# Designing a minibinder against mouse AIM2

The target was mouse Absent in melanoma 2 (AIM2), an innate immune sensor of cytosolic DNA. The site was a mostly helical surface with exposed aromatic residues, charged flanks and a short loop.

Target sequence: MESEYREMLLLTGLDHITEEELKRFKYFALTEFQIARSTLDVADRTELADHLIQSAGAACAVTKAINIFQKLNYMHIANALEEKKKEASEETDGGRTGSHQRRFTERSTCCHGAESYKSL

Starting minibinder, 85 residues: NKLTEREKEDKLLLAAARMLKELAKRGDKKGALEVVRRVAEEEPGPGAEFLKMMAEQVEPGKDANPEKRENLLKQLDRLIKSLEQ

A model of the two together, with the target as the first chain:
């Protein structure tokens, strides 16, 4: 659900970092998402989450945010988001059986910015 | 018309990102790090720190890892486009 992803970006992610850490996050977002600098610079945490989702889609936005937190070495947040993402994915996938050869390489899961995610 | 402090910083970062892109194409890591050093002297802060992280990813030389080089160039293109807006 898109609202579940928005909630986890806010409550599990962005609400747990300081304003200074948020400034750093926003610079990393410029290379992970295609969003204007002027748009991100003035966004509060709620607006930022909405921009990320509108840019990449809810699931991809969470995956990219996890990558950014990992790059910033905010591992407690990245790990908490990974757990929440797995829980949300299980609820969504529960209505459908997996019948696909799922490559665990992250570059095909979530978007066009293959160079952006490195959950190696 | 006076530019805000943010607009002045973003203009500096944009110019530096464009220089980094050209230096990354040539594999000129020393030049890339020098550009970032000058940015940090002018506008210290999270923007300069971010550019330093990108400059450190420059693959030195012509025959360096082409996949890493292409990936960095795509990231720099996104950064440039975002800073232009």
């Amino acid at each position: 659900m898109e609202s579940e992803y928005r909630e986890m970006l806010l409550l599990t992610g962005l609400d747990h970092i300081t304003e200074e850490e948020l400034k750093r996050f926003k610079y990393f977002a410029l290379t992970e998402f295609q969003i204007a600098r002027s748009t991100l610079d003035v966004a509060d945490r709620t607006e930022l989450a909405d921009h990320l989702i509108q840019s990449a889609g809810a699931a991809c936005a969470v995956t990219k945010a996890i990558n950014i937190f990992q790059k910033l070495n905010y591992m407690h947040i990245a790990n908490a988001l990974e757990e929440k993402k797995k829980e949300a994915s299980e609820e969504t996938d529960g209505g459908r059986t997996g019948s696909h050869q799922r490559r665990f390489t992250e570059r095909s899961t979530c978007c066009h910015g293959a160079e952006s995610y490195k959950s190696l | 018309n006076k530019l805000t402090e943010r607009e002045k910083e973003d203009k500096l970062l944009l110019a530096a990102a464009r220089m980094l892109k050209e230096l990354a194409k040539r594999g000129d890591k020393k030049g890339a790090l020098e550009v970032v050093r000058r940015v940090a002297e002018e506008e210290p802060g999270p923007g300069a720190e971010f550019l330093k992280m990108m400059a450190e990813q420059v693959e030195p030389g012509k025959d360096a890892n082409p996949e890493k080089r292409e990936n960095l160039l795509k990231q720099l293109d996104r950064l440039i486009k975002s800073l232009e807006q």

All structures and outcomes here came from computational prediction of the interface, and none was measured. Each trial mutated the current lead, initially the starting design, and was compared with it.

## The aromatic patch and its surroundings

Trial 1 tested E49D+R78Y. Binder Glu49 formed a salt bridge with target Arg24, while binder Arg78 lay against target Thr31 and hydrogen-bonded to its backbone, close to the like charge of Lys64. The result was a much looser predicted binder than the current lead. Asp49, probably too short, lost the bridge. Tyr78 touched target Thr31, Glu32 and Gln34 but lacked the hydrogen bond, and binder Lys81 and Ser82 let go of Gln34. Either mutation could have been responsible.

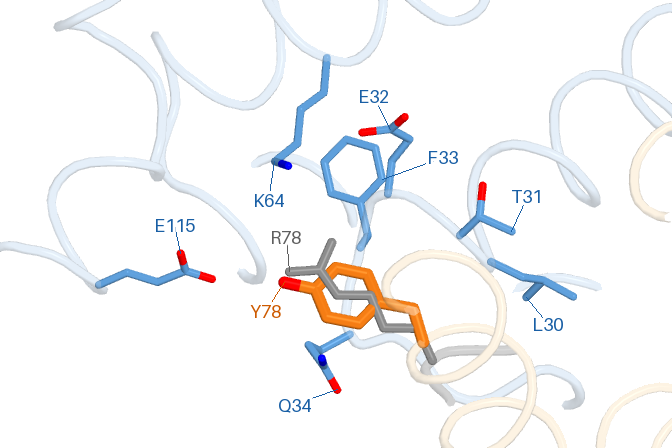
R78Y near target Thr31, Glu32 and Gln34, with the old side chain gray, the new one orange and target residues blue. Only one of the repeated predictions is pictured each time, with dashes for its possible hydrogen bonds; the text counts only contacts that most of the models share.

Trial 2 combined F50H+S82A. Binder Phe50 rested on target Tyr27, Phe28 and Thr31. Binder Ser82 touched target Leu30 and Ala36 and hydrogen-bonded to Gln34 and the backbones of Ile35 and Arg37. With this pair, the binder ended up binding worse in the prediction. His50 kept the same neighbors and added a hydrogen bond to the Tyr27 backbone, while Ala82 retained only the Leu30 contact and the backbone bond to Arg37. A polar ring may have suited the aromatic patch poorly, though the two effects were not separated.

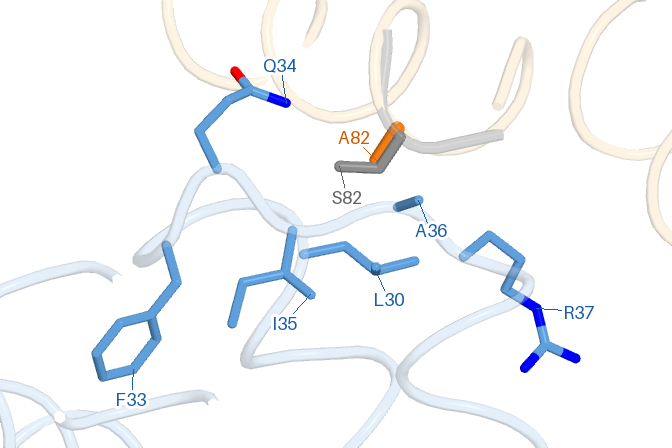
S82A beside target Leu30 and the Phe33 to Arg37 stretch.

In trial 3, F50R+E67I replaced the same phenylalanine along with binder Glu67, which paired with target Arg107. This left the modelled hold on the target far looser, and no reliable binding arrangement emerged. Forcing a charge against the aromatic patch was a plausible cause, but the mutations were not tested apart.

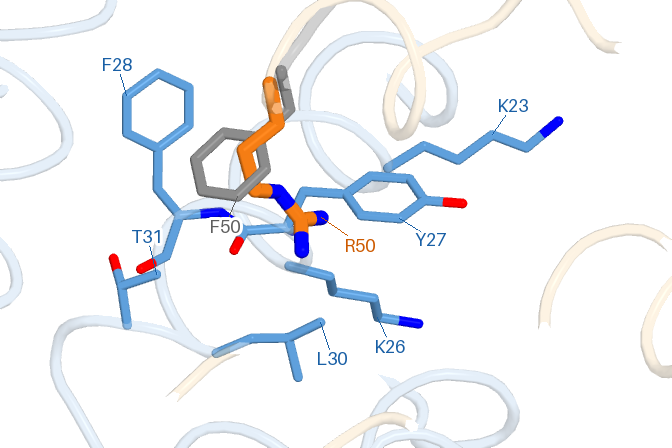
F50R overlaid on the earlier design's pose, near target Tyr27, Phe28 and Thr31.

## The fourth helix and the binder's tail

Trial 4 assessed Q75F+S82L, changing binder Gln75, which leaned on target Thr31, and Ser82, which sat against the target's loop. Predicted binding was much weaker than that of the current lead, and the binder could not be placed with confidence. Both replacements were bulkier, so crowding seemed likely.

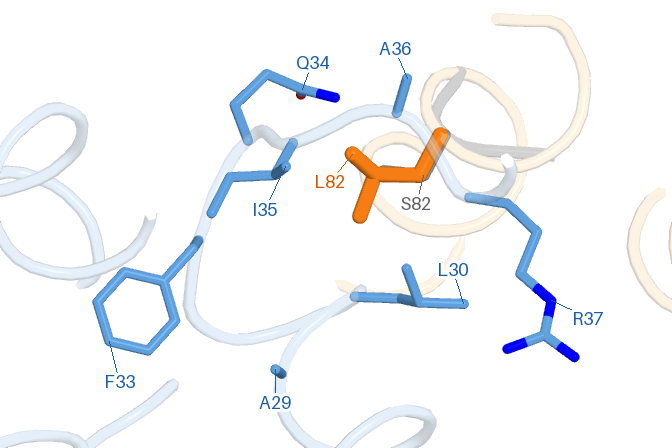
S82L overlaid on the earlier design's pose, near target Leu30, Ile35, Ala36 and Arg37.

Trial 5 made K74R, at a binder lysine with no persistent target contact. This sequence was predicted to bind about as tightly as before. Arg74 found no lasting partner either, as might be expected of a charge-preserving swap outside the contact surface. The mutation was not kept.

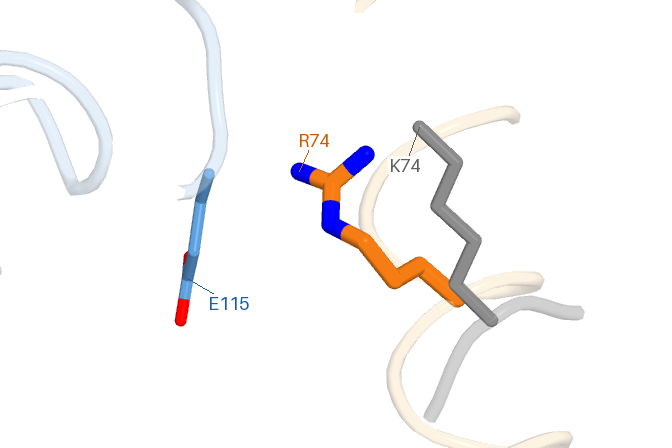
K74R shown with target Glu115.

Trial 6 evaluated Q85E. The binder's terminal Gln85 touched target Ala36 and used its backbone to hydrogen-bond with target Ser38. The variant came out as a looser binder in the model. Glu85 stayed on Ala36 but lost the Ser38 bond, suggesting that the new side chain shifted the tail.

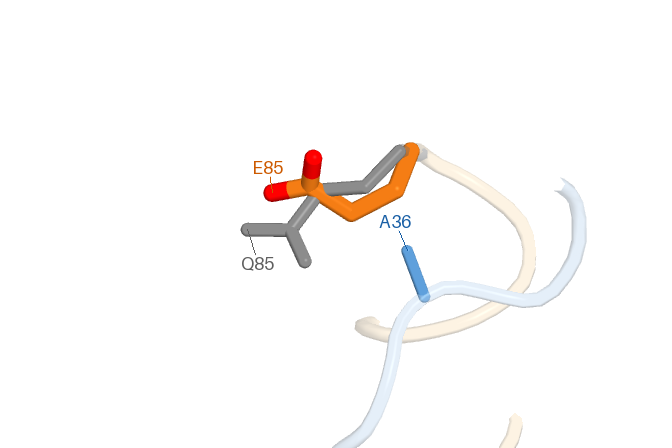
Q85E next to target Ala36.

## The central contacts and the charged rim

Trial 7 paired F50Y+E67N, altering binder Phe50 on the aromatic patch and the Glu67 bridge to target Arg107. Here the binder ended up with far worse predicted binding. Tyr50 kept the old contacts and hydrogen-bonded to target Thr31, but binder Met54 and Gln75 both came off that threonine. Asn67 had no stable partner. The added hydroxyl may have disturbed packing around Thr31, although its effect was not isolated.

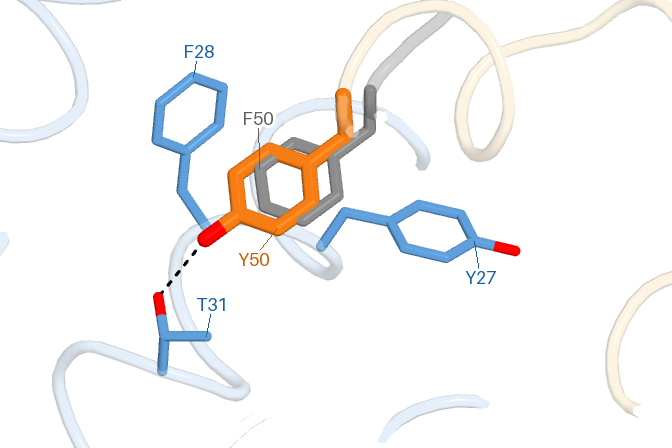
F50Y against target Tyr27, Phe28 and Thr31.

Trial 8 introduced R6H+S82K. Binder Arg6 lay against target Asp41 in a salt bridge, and Ser82 was tucked against the target's loop. The pair left the computed grip much looser. In a complex this poorly defined the cause was uncertain, but histidine would probably weaken the bridge, and lysine would put a long, positive side chain near target Arg37.

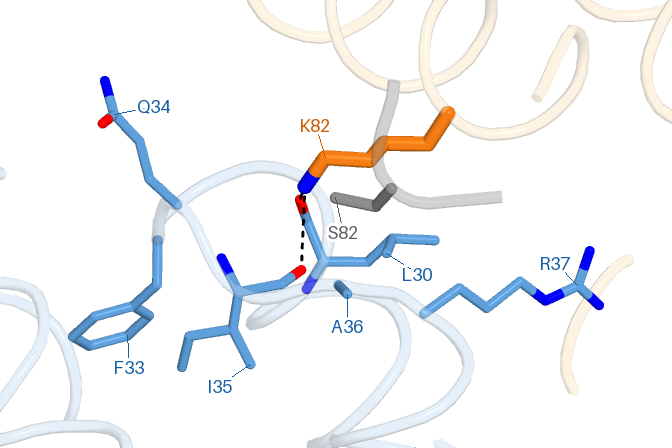
S82K beside target Leu30, Gln34, Ala36 and Arg37.

Trial 9 looked at E67D alone, shortening the binder's partner for target Arg107. Predicted binding was on par with that of the current lead, which stayed in place. Asp67 made no consistent contact, so this bridge apparently contributed little. That pointed suspicion toward position 50 in trials 3 and 7, without proving it.

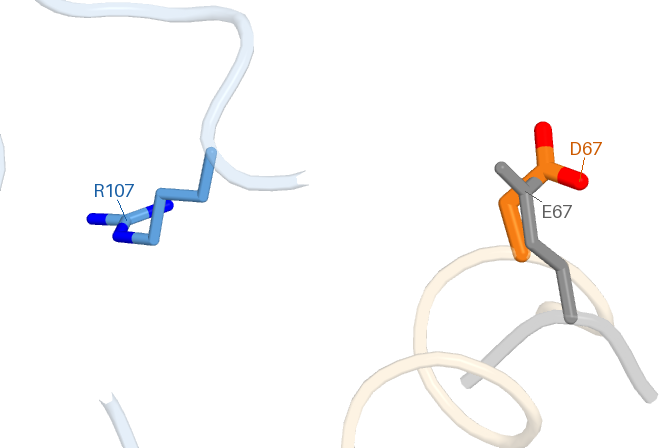
E67D shown with target Arg107.

## Packing around target Leu30 and Tyr27

Trial 10 tried L79M+Q85L. Binder Leu79 sat on target Leu30, and Gln85 contacted target Ala36 and Ser38. This sequence was expected to bind more loosely. Met79 still touched Leu30 and gained a backbone hydrogen bond with it, but binder Ser82 lost its packing there. Leu85 kept Ala36 and, like Glu85, dropped the Ser38 bond, which may account for part of the decline.

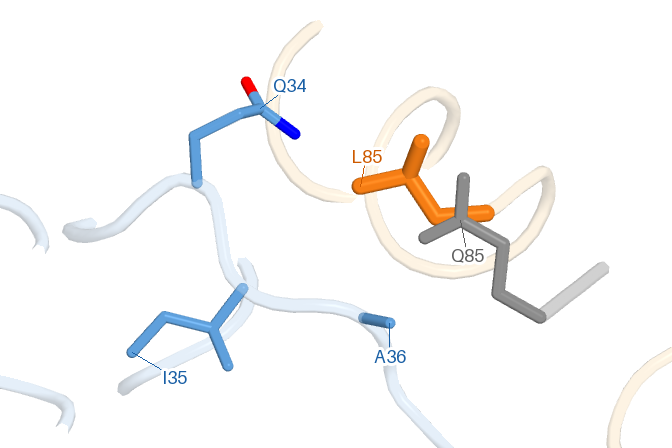
Q85L near target Gln34, Ile35 and Ala36.

Trial 11 evaluated L13G, removing a binder side chain that lay against target Tyr27. The result was a weaker predicted binder. Gly13 made no lasting contact, binder Pro46 slipped off Tyr27, and binder Met54 left target Thr31. A new salt bridge from binder Glu9 to target Arg37 did not compensate. Glycine probably cost both hydrophobic packing and helix stability.

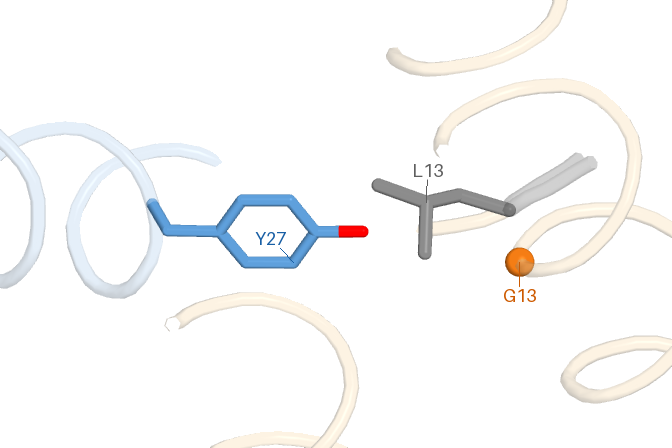
L13G beside target Tyr27.

## Target Thr31, Phe28 and the neighboring loop

Trial 12 used Q75E+S82E to put acids at the binder positions facing target Thr31 and the target's loop. The binder ended up binding far worse by prediction, with no trustworthy placement. Glu82 may have been too large, or Glu75 repelled by target Glu32, but the trial could not distinguish these ideas.

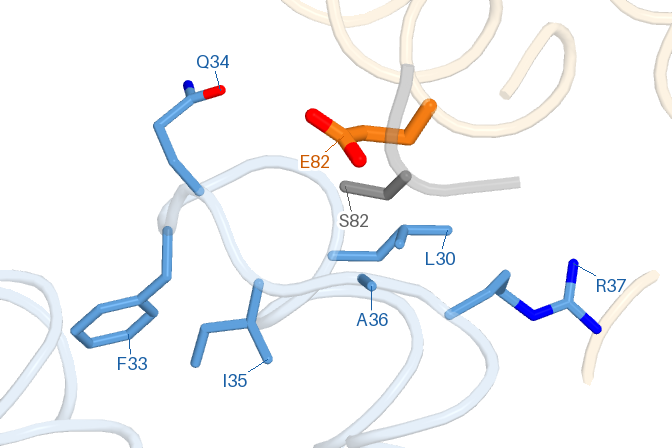
S82E beside target Leu30 and the Phe33 to Arg37 stretch.

Trial 13 made M53Y, where binder Met53 touched target Phe28. It left the predicted hold tighter, and this variant became the current lead. Tyr53 kept Phe28 and also reached target Lys71. The broad ring likely covered more surface, since tyrosine packs well against both aromatics and the hydrocarbon stretch of lysine.

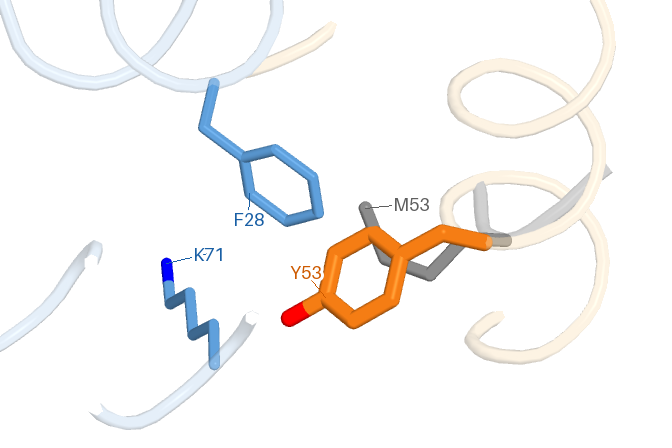
M53Y with target Phe28 and Lys71.

Trial 14 assessed L79M alone, now with Tyr53 present, again replacing the binder leucine on target Leu30. Modelled binding was much weaker than that of the current lead. Met79 only grazed Leu30, and binder Lys81 and Ser82 lost their contacts with target Gln34. Both methionine variants disturbed neighboring contacts, suggesting that branched leucine seated this helix better.

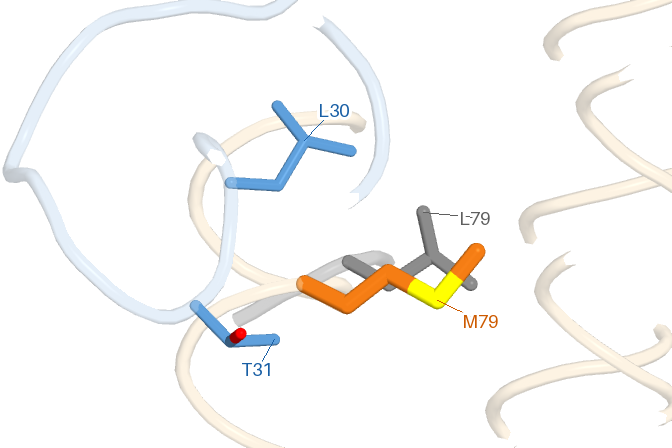
L79M near target Leu30 and Thr31.

Trial 15 tested S82H. In the current lead, binder Ser82 touched target Leu30 and hydrogen-bonded to Gln34 and the backbones of Ile35 and Arg37. The histidine sequence was predicted to bind far more loosely, and no convincing complex formed. As a lone mutation, it implicated position 82 directly, most likely through lack of room for a ring.

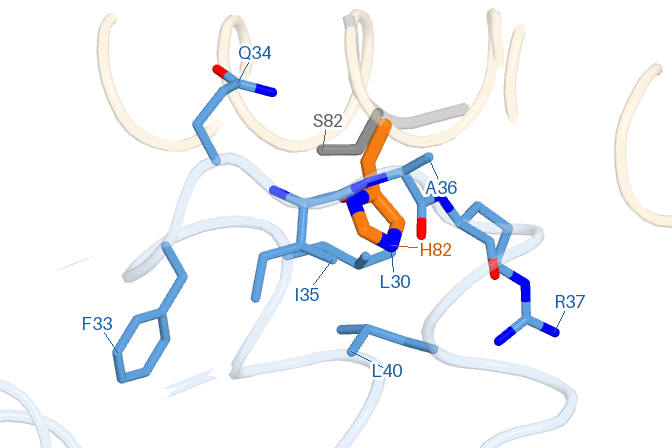
S82H overlaid on the earlier design's pose, near target Leu30, Ile35, Ala36 and Arg37.

Trial 16 evaluated F50V+S82A, shrinking binder Phe50, on target Tyr27, Phe28 and Thr31, and removing the Ser82 hydroxyl that bonded to the target's loop. The result was a tighter predicted binder, and both mutations joined Tyr53 in the current lead. Val50 touched Tyr27 and Phe28 but not Thr31. Ala82 fitted against target Leu30 and Ala36 and kept the backbone bond to Arg37. Binder Glu9 and Gln75 gained hydrogen bonds to target Tyr27 and Glu32, respectively, while binder Leu13 left Tyr27.

Smaller nonpolar side chains may have let the surfaces settle together, but neither mutation could be credited alone. S82A had also appeared in the weaker trial 2 variant, which had His50 and lacked Tyr53.

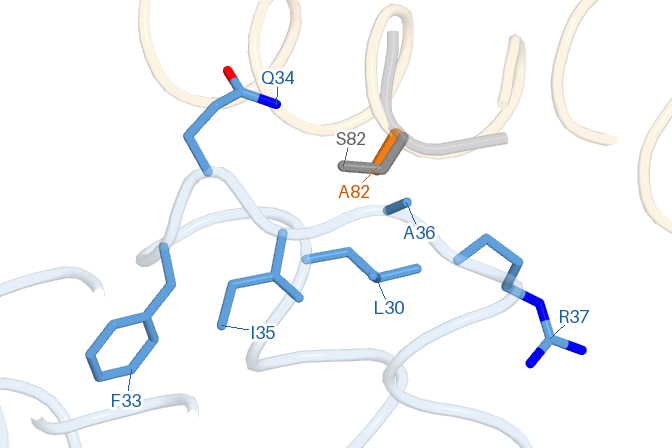
S82A with target Leu30, Ala36 and Arg37.

Trial 17 made A82L, enlarging the binder alanine nestled against target Leu30, Ala36 and the Arg37 backbone. The binder ended up binding much worse in the prediction, and its position became uncertain. Leucine is nonpolar like alanine, so size was the likely problem.

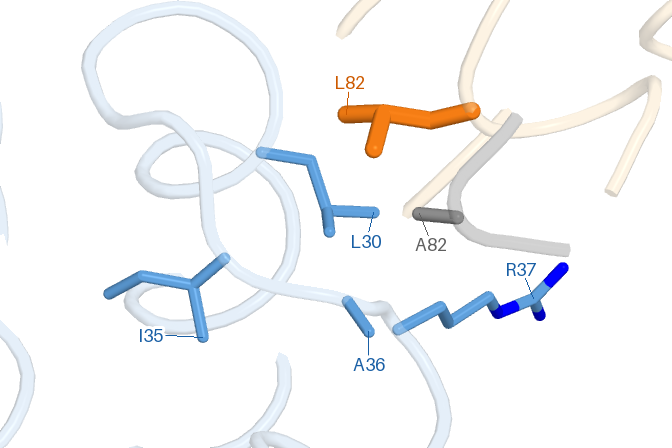
A82L near target Leu30, Ile35, Ala36 and Arg37.

## What the target wants from a binder

The best design came from trial 16 and carried F50V+M53Y+S82A. It had a confidently modelled interface and was predicted to bind far better than the start.

Final sequence: NKLTEREKEDKLLLAAARMLKELAKRGDKKGALEVVRRVAEEEPGPGAEVLKYMAEQVEPGKDANPEKRENLLKQLDRLIKALEQ

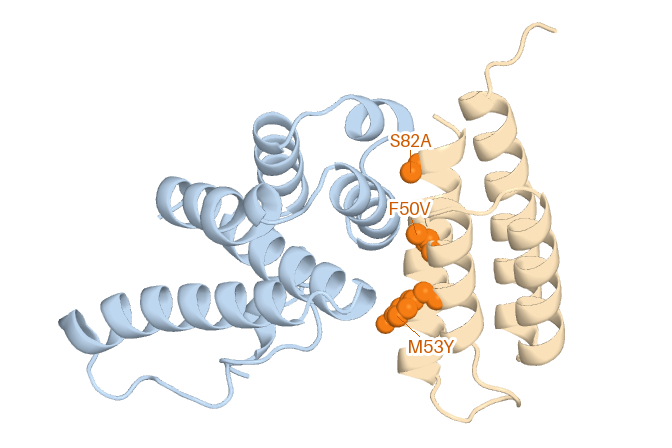
The whole final complex, with the target pale blue, the binder pale orange and side chains that differ from the start as orange spheres.

On the target's aromatic patch, the predictions favored tyrosine at binder position 53, spanning target Phe28 and Lys71, and a nonpolar residue at 50. Valine served there alongside Tyr53 and Ala82, whereas histidine, arginine and tyrosine appeared only in weaker double mutants.

Against the target's loop, the predictions favored a small residue at binder position 82, serine or alanine, with its backbone bonded to target Arg37. Every larger side chain tried there came with a loss of confident placement, whatever its chemistry. Nearby, binder Leu79 was preferred to methionine on target Leu30, and Gln85 was the only residue tried at the tail that preserved the bond to target Ser38. Glycine at binder position 13 was also disfavored.

Around the rim, the best model kept salt bridges from binder Arg6, Asp10 and Glu49 to target Asp41, Arg37 and Arg24, respectively, plus the hydrogen bond from binder Arg78 to the target Thr31 backbone. None was tested alone, so retaining them is a precaution. Conservative swaps at binder positions 67 and 74 made little predicted difference.